Interviewer: What surface does this nanobody cover?

Designer: A helical face of a bacterial hemerythrin-like domain-containing protein, where hydrophobic side chains lie among polar and charged ones. Every structure here is a prediction, and every verdict on binding is computed from those structures rather than measured.

Interviewer: The target sequence is: MKDLKWKDEYLVGIPAIDFQHRRIFDCIISIFGGPTDDDKLRAEAGIIKLLGLLQQHFALEESMMLALSYPELEEHIEEHRQFNADVHDLAQKSLRTKSGVSREAIRITHKWLTEHIMTRDRDYAAFFANPAHQSGNLKRGAK

The starting nanobody, numbered sequentially rather than by an antibody scheme, is: QVQLQESGGGLVQPGGSLRLSCAASGTIVSNRVQGWYRQAPGKERELVASIVNPEFALYAESVEGRFTISRDNVKNTLYLQMNSLKPEDTAMYYCRDLNTESWGQGTQVTVSS

The first round swaps the binder's asparagine 99 to aspartate, in CDR3. Asn99 has no lasting contact with the target. Would you expect a looser hold?

Designer: No, the predicted hold is about the same. Asp99 finds no steady partner either, so its charge probably adds little here. The starting design remains the baseline.

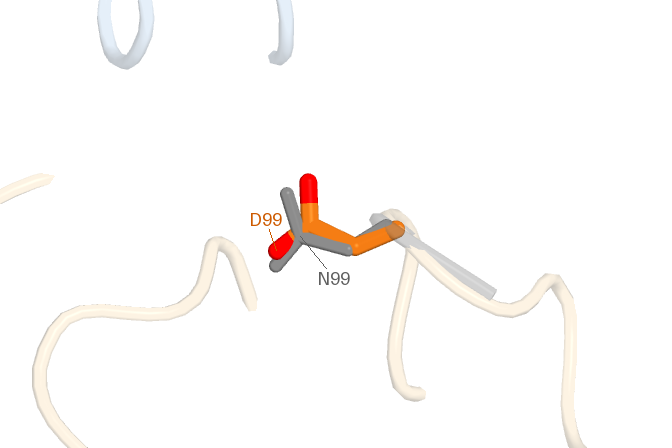
Asparagine 99 to aspartate, with the old side chain gray and the new one orange; target residues, blue in these close-ups, are too distant to appear. Dashes in these pictures mark polar contacts in a single prediction; only those that persist from model to model count as bonds in the text.

Interviewer: Next come asparagine 53 to histidine, alanine 57 to threonine and leucine 58 to glutamate in CDR2, with arginine 96 to tryptophan in CDR3. On the target, Asn53 hydrogen-bonds to Gln55, Ala57's backbone bonds to His88, Leu58 lies against Ile48, His88, Ala91 and Gln92, and the binder's Arg96 grazes Ala45. Which binds more strongly, variant or baseline?

Designer: The baseline, by a wide predicted margin. The variant has no reliable placement on the target. Putting a charge into Leu58's partly hydrophobic seat may be costly, but the swaps can't be judged separately.

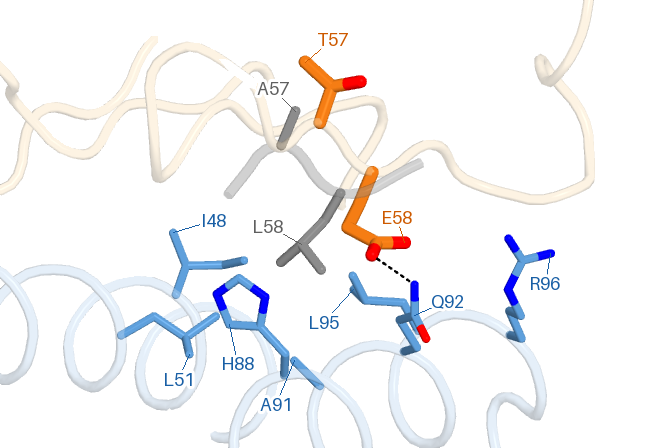
Leucine 58 to glutamate and alanine 57 to threonine, with target residues including Ile48, His88, Ala91 and Gln92.

Interviewer: Take asparagine 53 to aspartate, phenylalanine 56 to asparagine, arginine 96 to glutamate and leucine 98 to glutamate. Phe56 rests on the target's Gln55, Asn84 and His88, and Leu98 on its Ala45, Ile48 and Lys49. A step backward?

Designer: Yes, predicted binding worsens greatly, and the docking is again uncertain. Trading hydrophobic side chains for polar ones while adding so much negative charge plausibly undermines the packing.

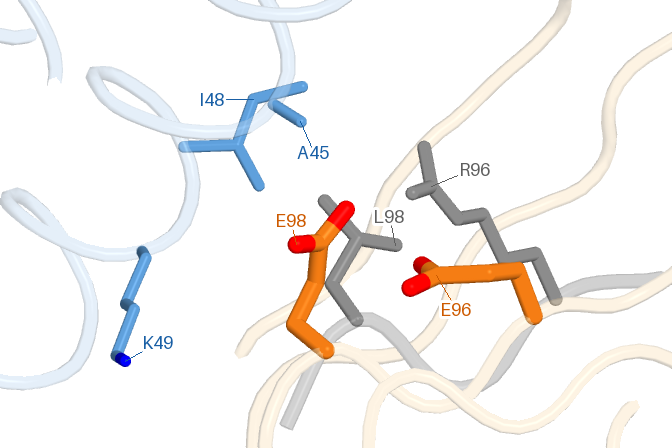
Leucine 98 to glutamate and arginine 96 to glutamate, beside the target's Ala45, Ile48 and Lys49.

Interviewer: Now arginine 32 to isoleucine in CDR1, asparagine 53 to isoleucine, phenylalanine 56 to isoleucine and asparagine 99 to aspartate. Arg32 and Asn99 have no steady partners, while Asn53 and Phe56 both meet the target's Gln55. Does the grip tighten or loosen?

Designer: It tightens in the prediction, making this the baseline. Ile32 meets the target's Gln56, Ile56 its Leu51 and His88, and Asp99 forms a salt bridge with its Arg23. Ile53 has no steady contact, and the binder's Ala57 and Leu58 let go of His88. New packing and charge pairing may outweigh the lost hydrogen bonds, but no single swap earns the credit.

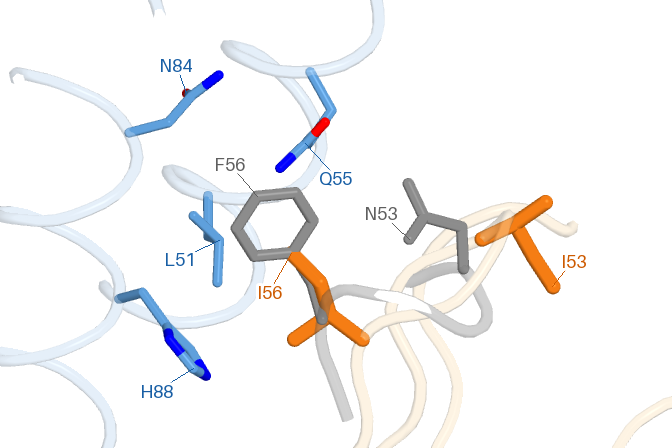
Phenylalanine 56 to isoleucine and asparagine 53 to isoleucine, with the target's Leu51, Gln55, Asn84 and His88.

Interviewer: The binder's Ser50, in CDR2, sits against the target's Ile48. Is binding better or worse after serine 50 to isoleucine?

Designer: Far worse, the prediction says, with no dependable binding position. A hydrophobic partner for Ile48 sounds suitable, but a branched side chain may not fit.

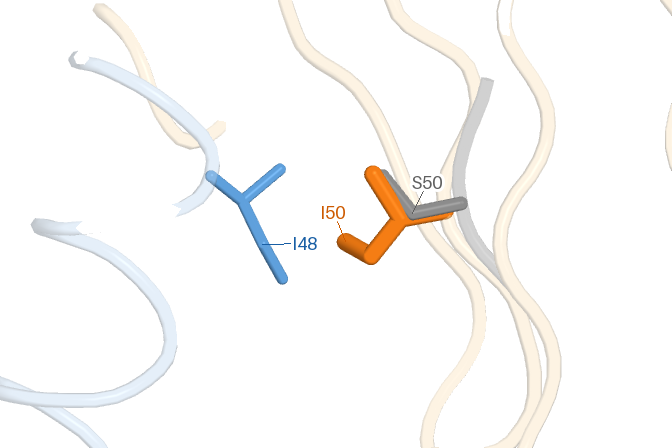
Serine 50 to isoleucine, beside the target's Ile48.

Interviewer: Would serine 50 to tyrosine, at that same Ile48 contact, loosen the hold?

Designer: Yes, the modelled hold loosens sharply. Tyr50 still meets Ile48, and the binder's Leu58 gains the target's Leu51 and His88, but Val33 loses the target's Lys49 and Ile56 loses Leu51. Extra bulk here probably disturbs how the surrounding loops sit.

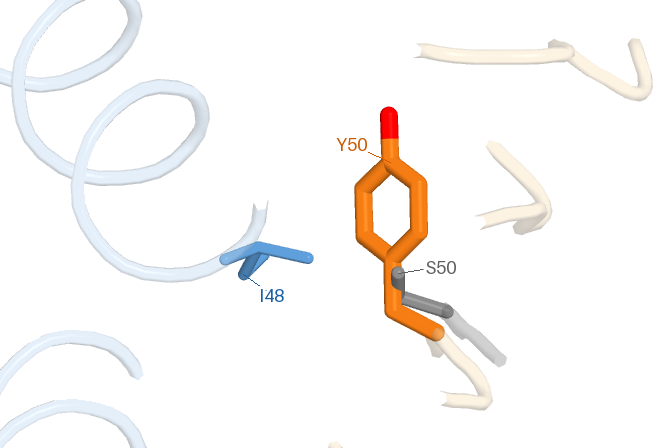
Serine 50 to tyrosine, beside the target's Ile48.

Interviewer: Ile32 leans on the target's Gln56. How does isoleucine 32 to valine rank against the baseline?

Designer: They look equivalent in the prediction, so isoleucine stays. The shorter valine loses steady contact, which suggests that this touch on Gln56 is worth little by itself.

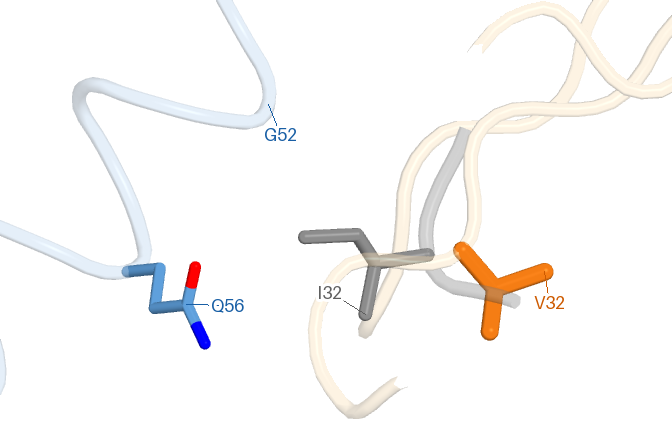
Isoleucine 32 to valine, with the target's Gly52 and Gln56.

Interviewer: The binder's Tyr59, in CDR2, only brushes the target's Leu95. Is tyrosine 59 to glycine a step backward?

Designer: Yes, predicted binding worsens. Gly59's backbone hydrogen-bonds to the target's Gln92, Ile56 gains its Gln55 and Leu58 its His88, so the contacts don't explain the decline. Perhaps glycine leaves the loop too flexible.

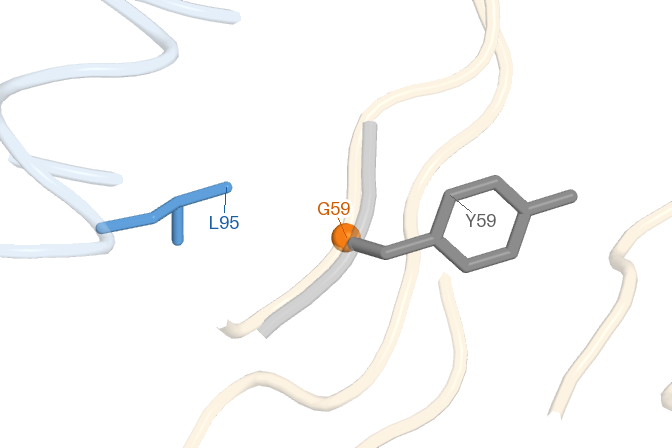
Tyrosine 59 to glycine, near the target's Leu95.

Interviewer: Consider isoleucine 32 to valine, serine 50 to leucine, leucine 58 to methionine and tyrosine 59 to proline. In that order, the old residues touch the target's Gln56, Ile48, both Ile48 and Gln92, and, faintly, Leu95. Tighter or looser?

Designer: Much looser, as computed, with no trustworthy arrangement of the complex. Crowding at position 50 would fit the earlier rounds, though proline could also distort the backbone.

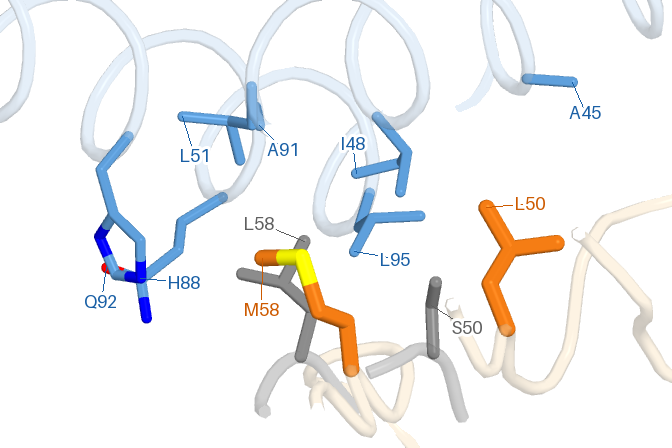
Leucine 58 to methionine and serine 50 to leucine, with target residues including Ile48, Leu51, Gln92 and Leu95.

Interviewer: The binder's Ala57 now has no steady target contact. Better or worse after alanine 57 to threonine alone?

Designer: Better, in the prediction, and it becomes the baseline. Thr57 only skims the target's His88. Elsewhere, the framework's Leu47 gains the target's Glu44 and Ile53 reaches its Gln55 and Gln56, while Ile56 leaves Leu51. Threonine favors an extended backbone, so it may help by settling the loop.

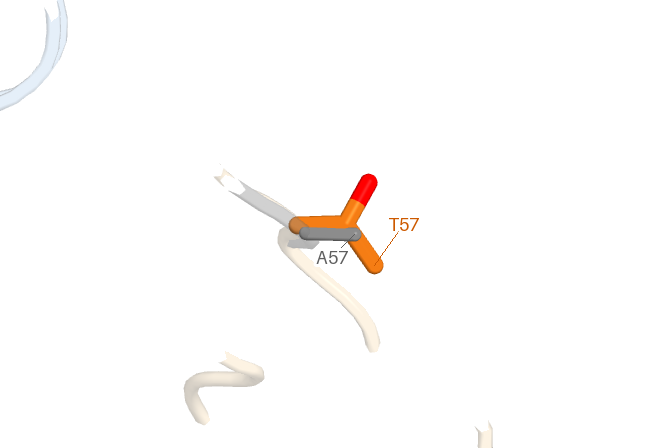
Alanine 57 to threonine, with no target residue near enough to be drawn.

Interviewer: Val33, in CDR1, presses on the target's Ile48 and Lys49. Would you expect valine 33 to alanine to loosen the hold?

Designer: No, the modelled hold tightens, and this is the new baseline. Ala33 keeps only Ile48, but Ile32 gains the target's Leu53 and Ile53 its Gly52. A smaller side chain probably lets these residues draw closer to the helix.

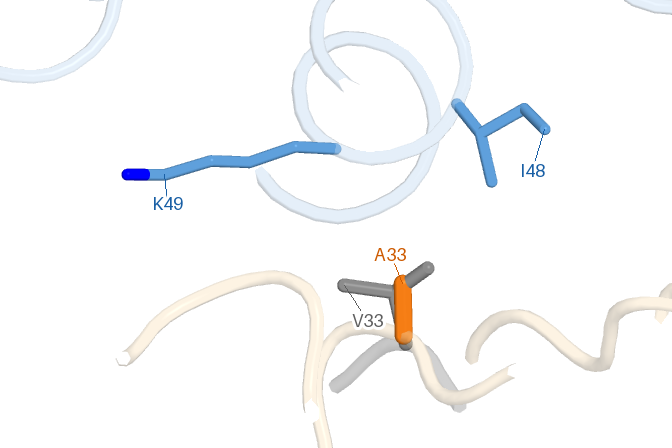
Valine 33 to alanine, beside the target's Ile48 and Lys49.

Interviewer: Next are valine 52 to asparagine, leucine 58 to threonine, arginine 96 to isoleucine and leucine 98 to tryptophan. Val52, in CDR2, touches the target's Leu51, both leucines cover its Ile48, Leu58 also meets Gln92, and the binder's Arg96 grazes Ala45. Which ranks higher?

Designer: The baseline is predicted to bind far more strongly. Asn52 hydrogen-bonds to Ile48's backbone, Trp98 covers Ala45 and Ile48, and Ile96 has no steady partner. Thr58 leaves Ile48, Ile53 loses the target's Gly52 and Gln55, and Asp99 loses a backbone bond to its Lys49. New hydrogen bonds, including backbone ones from positions 57 and 59, apparently can't repay the disrupted packing.

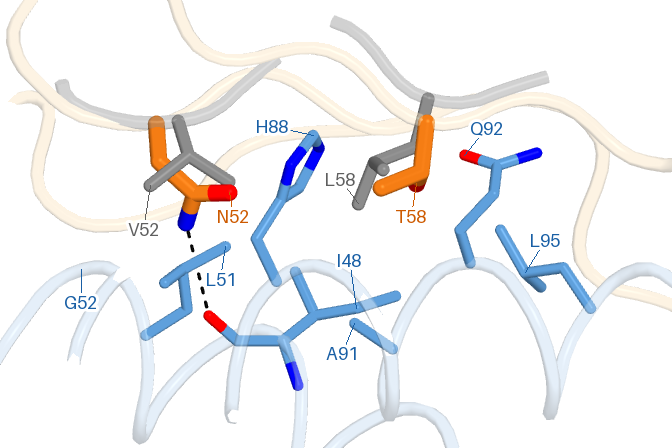
Leucine 58 to threonine and valine 52 to asparagine, with target residues including Ile48, Leu51, Gly52 and Gln92.

Interviewer: Would valine 52 to tyrosine, at the contact with the target's Leu51, be a step backward?

Designer: No, more like standing still in the prediction, so valine stays. Tyr52 keeps Leu51, adds the target's Gly52 and Gln55, and hydrogen-bonds to its His88. But Leu47 loses Glu44 and Ile56 loses Gln55, so gains and losses may cancel.

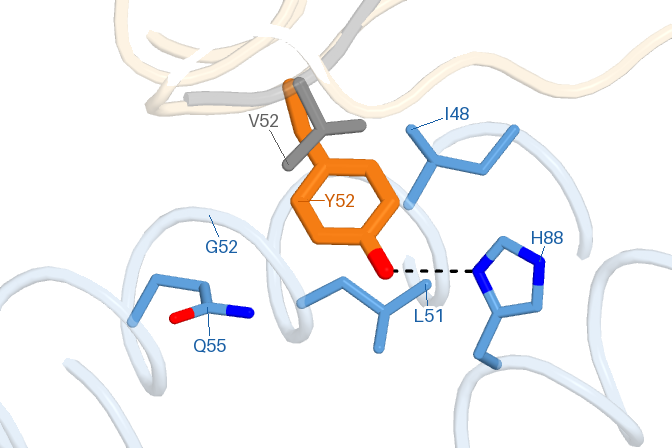
Valine 52 to tyrosine, with the target's Ile48, Leu51, Gly52, Gln55 and His88.

Interviewer: Ile32 now covers the target's Gly52, Leu53 and Gln56. Does isoleucine 32 to leucine tighten or loosen the grip?

Designer: Neither, the model suggests, so the baseline stands. Leu32 covers the same patch, although Ala33 slips off Ile48. Similar size and chemistry likely make the two interchangeable.

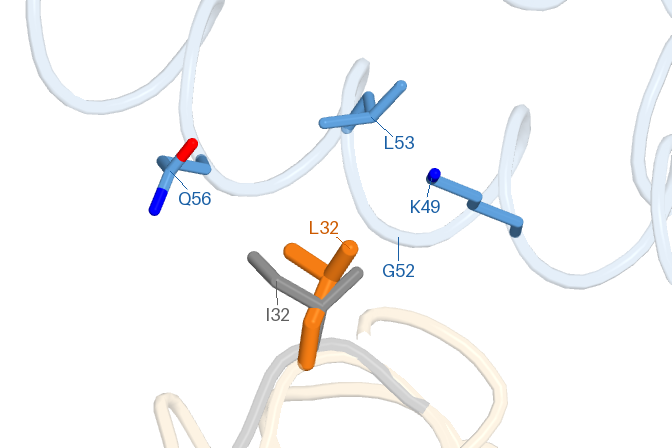
Isoleucine 32 to leucine, with the target's Lys49, Gly52, Leu53 and Gln56.

Interviewer: Now combine isoleucine 32 to leucine with alanine 33 to tryptophan, serine 50 to methionine and leucine 98 to valine. Ala33, Ser50 and Leu98 all touch the target's Ile48. Better or worse?

Designer: Far worse, by prediction. Trp33 spreads over the target's Ile48, Lys49, Gly52 and Leu53, and Met50 keeps Ile48. However, Leu32 only grazes Gln56, Val98 moves to Ala45, and Leu58 loses Ile48. Bulk at positions 33 and 50 may prop the surfaces apart, though this round isolates neither.

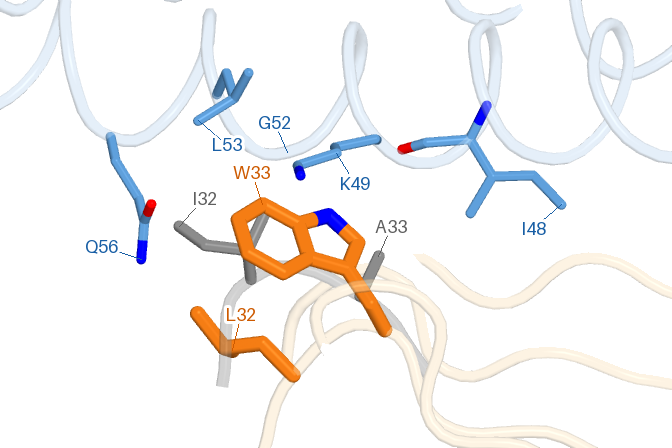
Alanine 33 to tryptophan and isoleucine 32 to leucine, with the target's Ile48, Lys49, Gly52, Leu53 and Gln56.

Interviewer: The binder's Ile56 rests on the target's Gln55. Would isoleucine 56 to tyrosine loosen the hold?

Designer: Yes, the computed hold loosens. Tyr56 adds the target's Leu51 and His88, but Ala33 loses Ile48, Leu47 loses Glu44 and Ile53 loses Gly52. The ring seems to gain local contact at the expense of the wider fit.

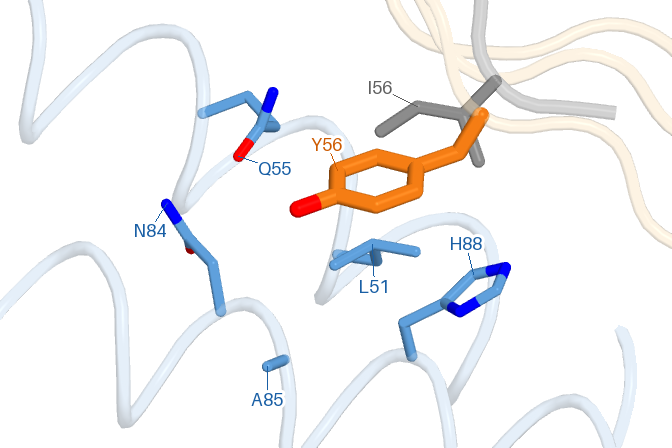
Isoleucine 56 to tyrosine, with target residues including Leu51, Gln55 and His88.

Interviewer: Rank isoleucine 32 to tyrosine against the baseline, where Ile32 lies on the target's Gly52, Leu53 and Gln56.

Designer: The baseline's predicted binding is much stronger. Tyr32 keeps that patch and hydrogen-bonds to the target's Arg23, yet Ile53 loses Gly52 and Gln55, and Leu47 loses Glu44. The ring probably shifts the binder in a way valine and leucine don't.

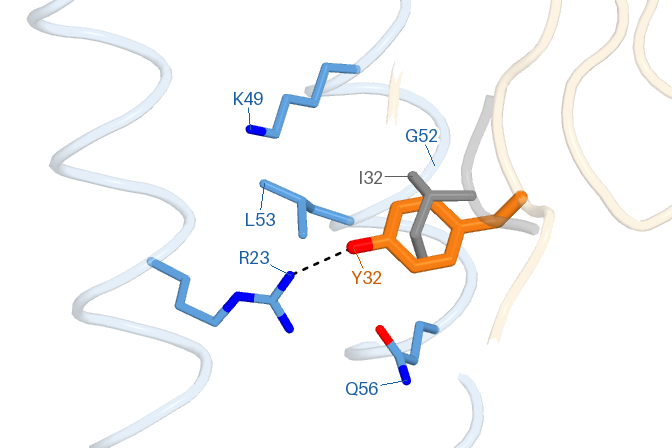
Isoleucine 32 to tyrosine, with the target's Arg23, Lys49, Gly52, Leu53 and Gln56.

Interviewer: Which design comes out best overall?

Designer: The one carrying Ile32, Ala33, Ile53, Ile56, Thr57 and Asp99. It is predicted to bind far better than the start, with a confidently modelled interface. Its sequence is: QVQLQESGGGLVQPGGSLRLSCAASGTIVSNIAQGWYRQAPGKERELVASIVIPEITLYAESVEGRFTISRDNVKNTLYLQMNSLKPEDTAMYYCRDLDTESWGQGTQVTVSS

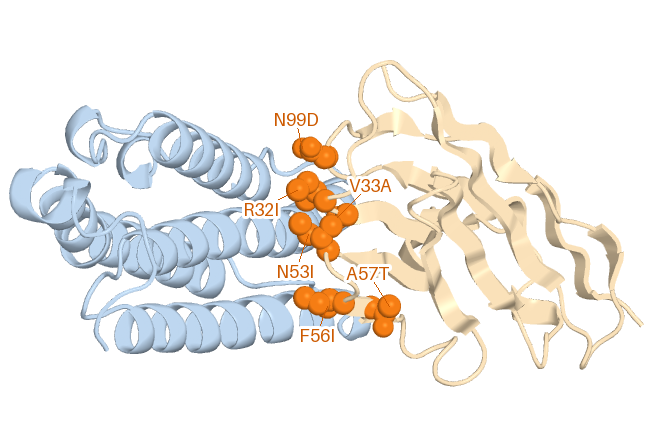
The final complex, with the target pale blue, the binder pale orange and the side chains that differ from the start as orange spheres.

Interviewer: So what does this target want from a binder?

Designer: The predictions favor a close fit around the target's Ile48, with small Ala33 and Ser50 alongside Leu58 and Leu98. Farther along that helix, they favor medium aliphatic side chains: isoleucine or leucine at binder position 32 over Gly52, Leu53 and Gln56, and Ile53 and Ile56 against Gln55. Binder position 52 accepts valine or tyrosine on Leu51.

Around that core, the favored design has Asp99 pairing with the target's Arg23 and Lys49, though that swap alone was neutral at the start. The framework's Tyr37 covers the target's Leu41, and Leu47 its Glu44 and Leu95. Thr57 and Tyr59 are favored despite little direct contact.

The predictions argue against enlarging position 50, tyrosine at 32 or 56, and glycine at 59. Less certainly, since those swaps came in groups, they discourage bulk at 33 and acidic residues at 58 or 98. They favor a side chain that preserves its neighbors' fit over one that merely adds contacts of its own.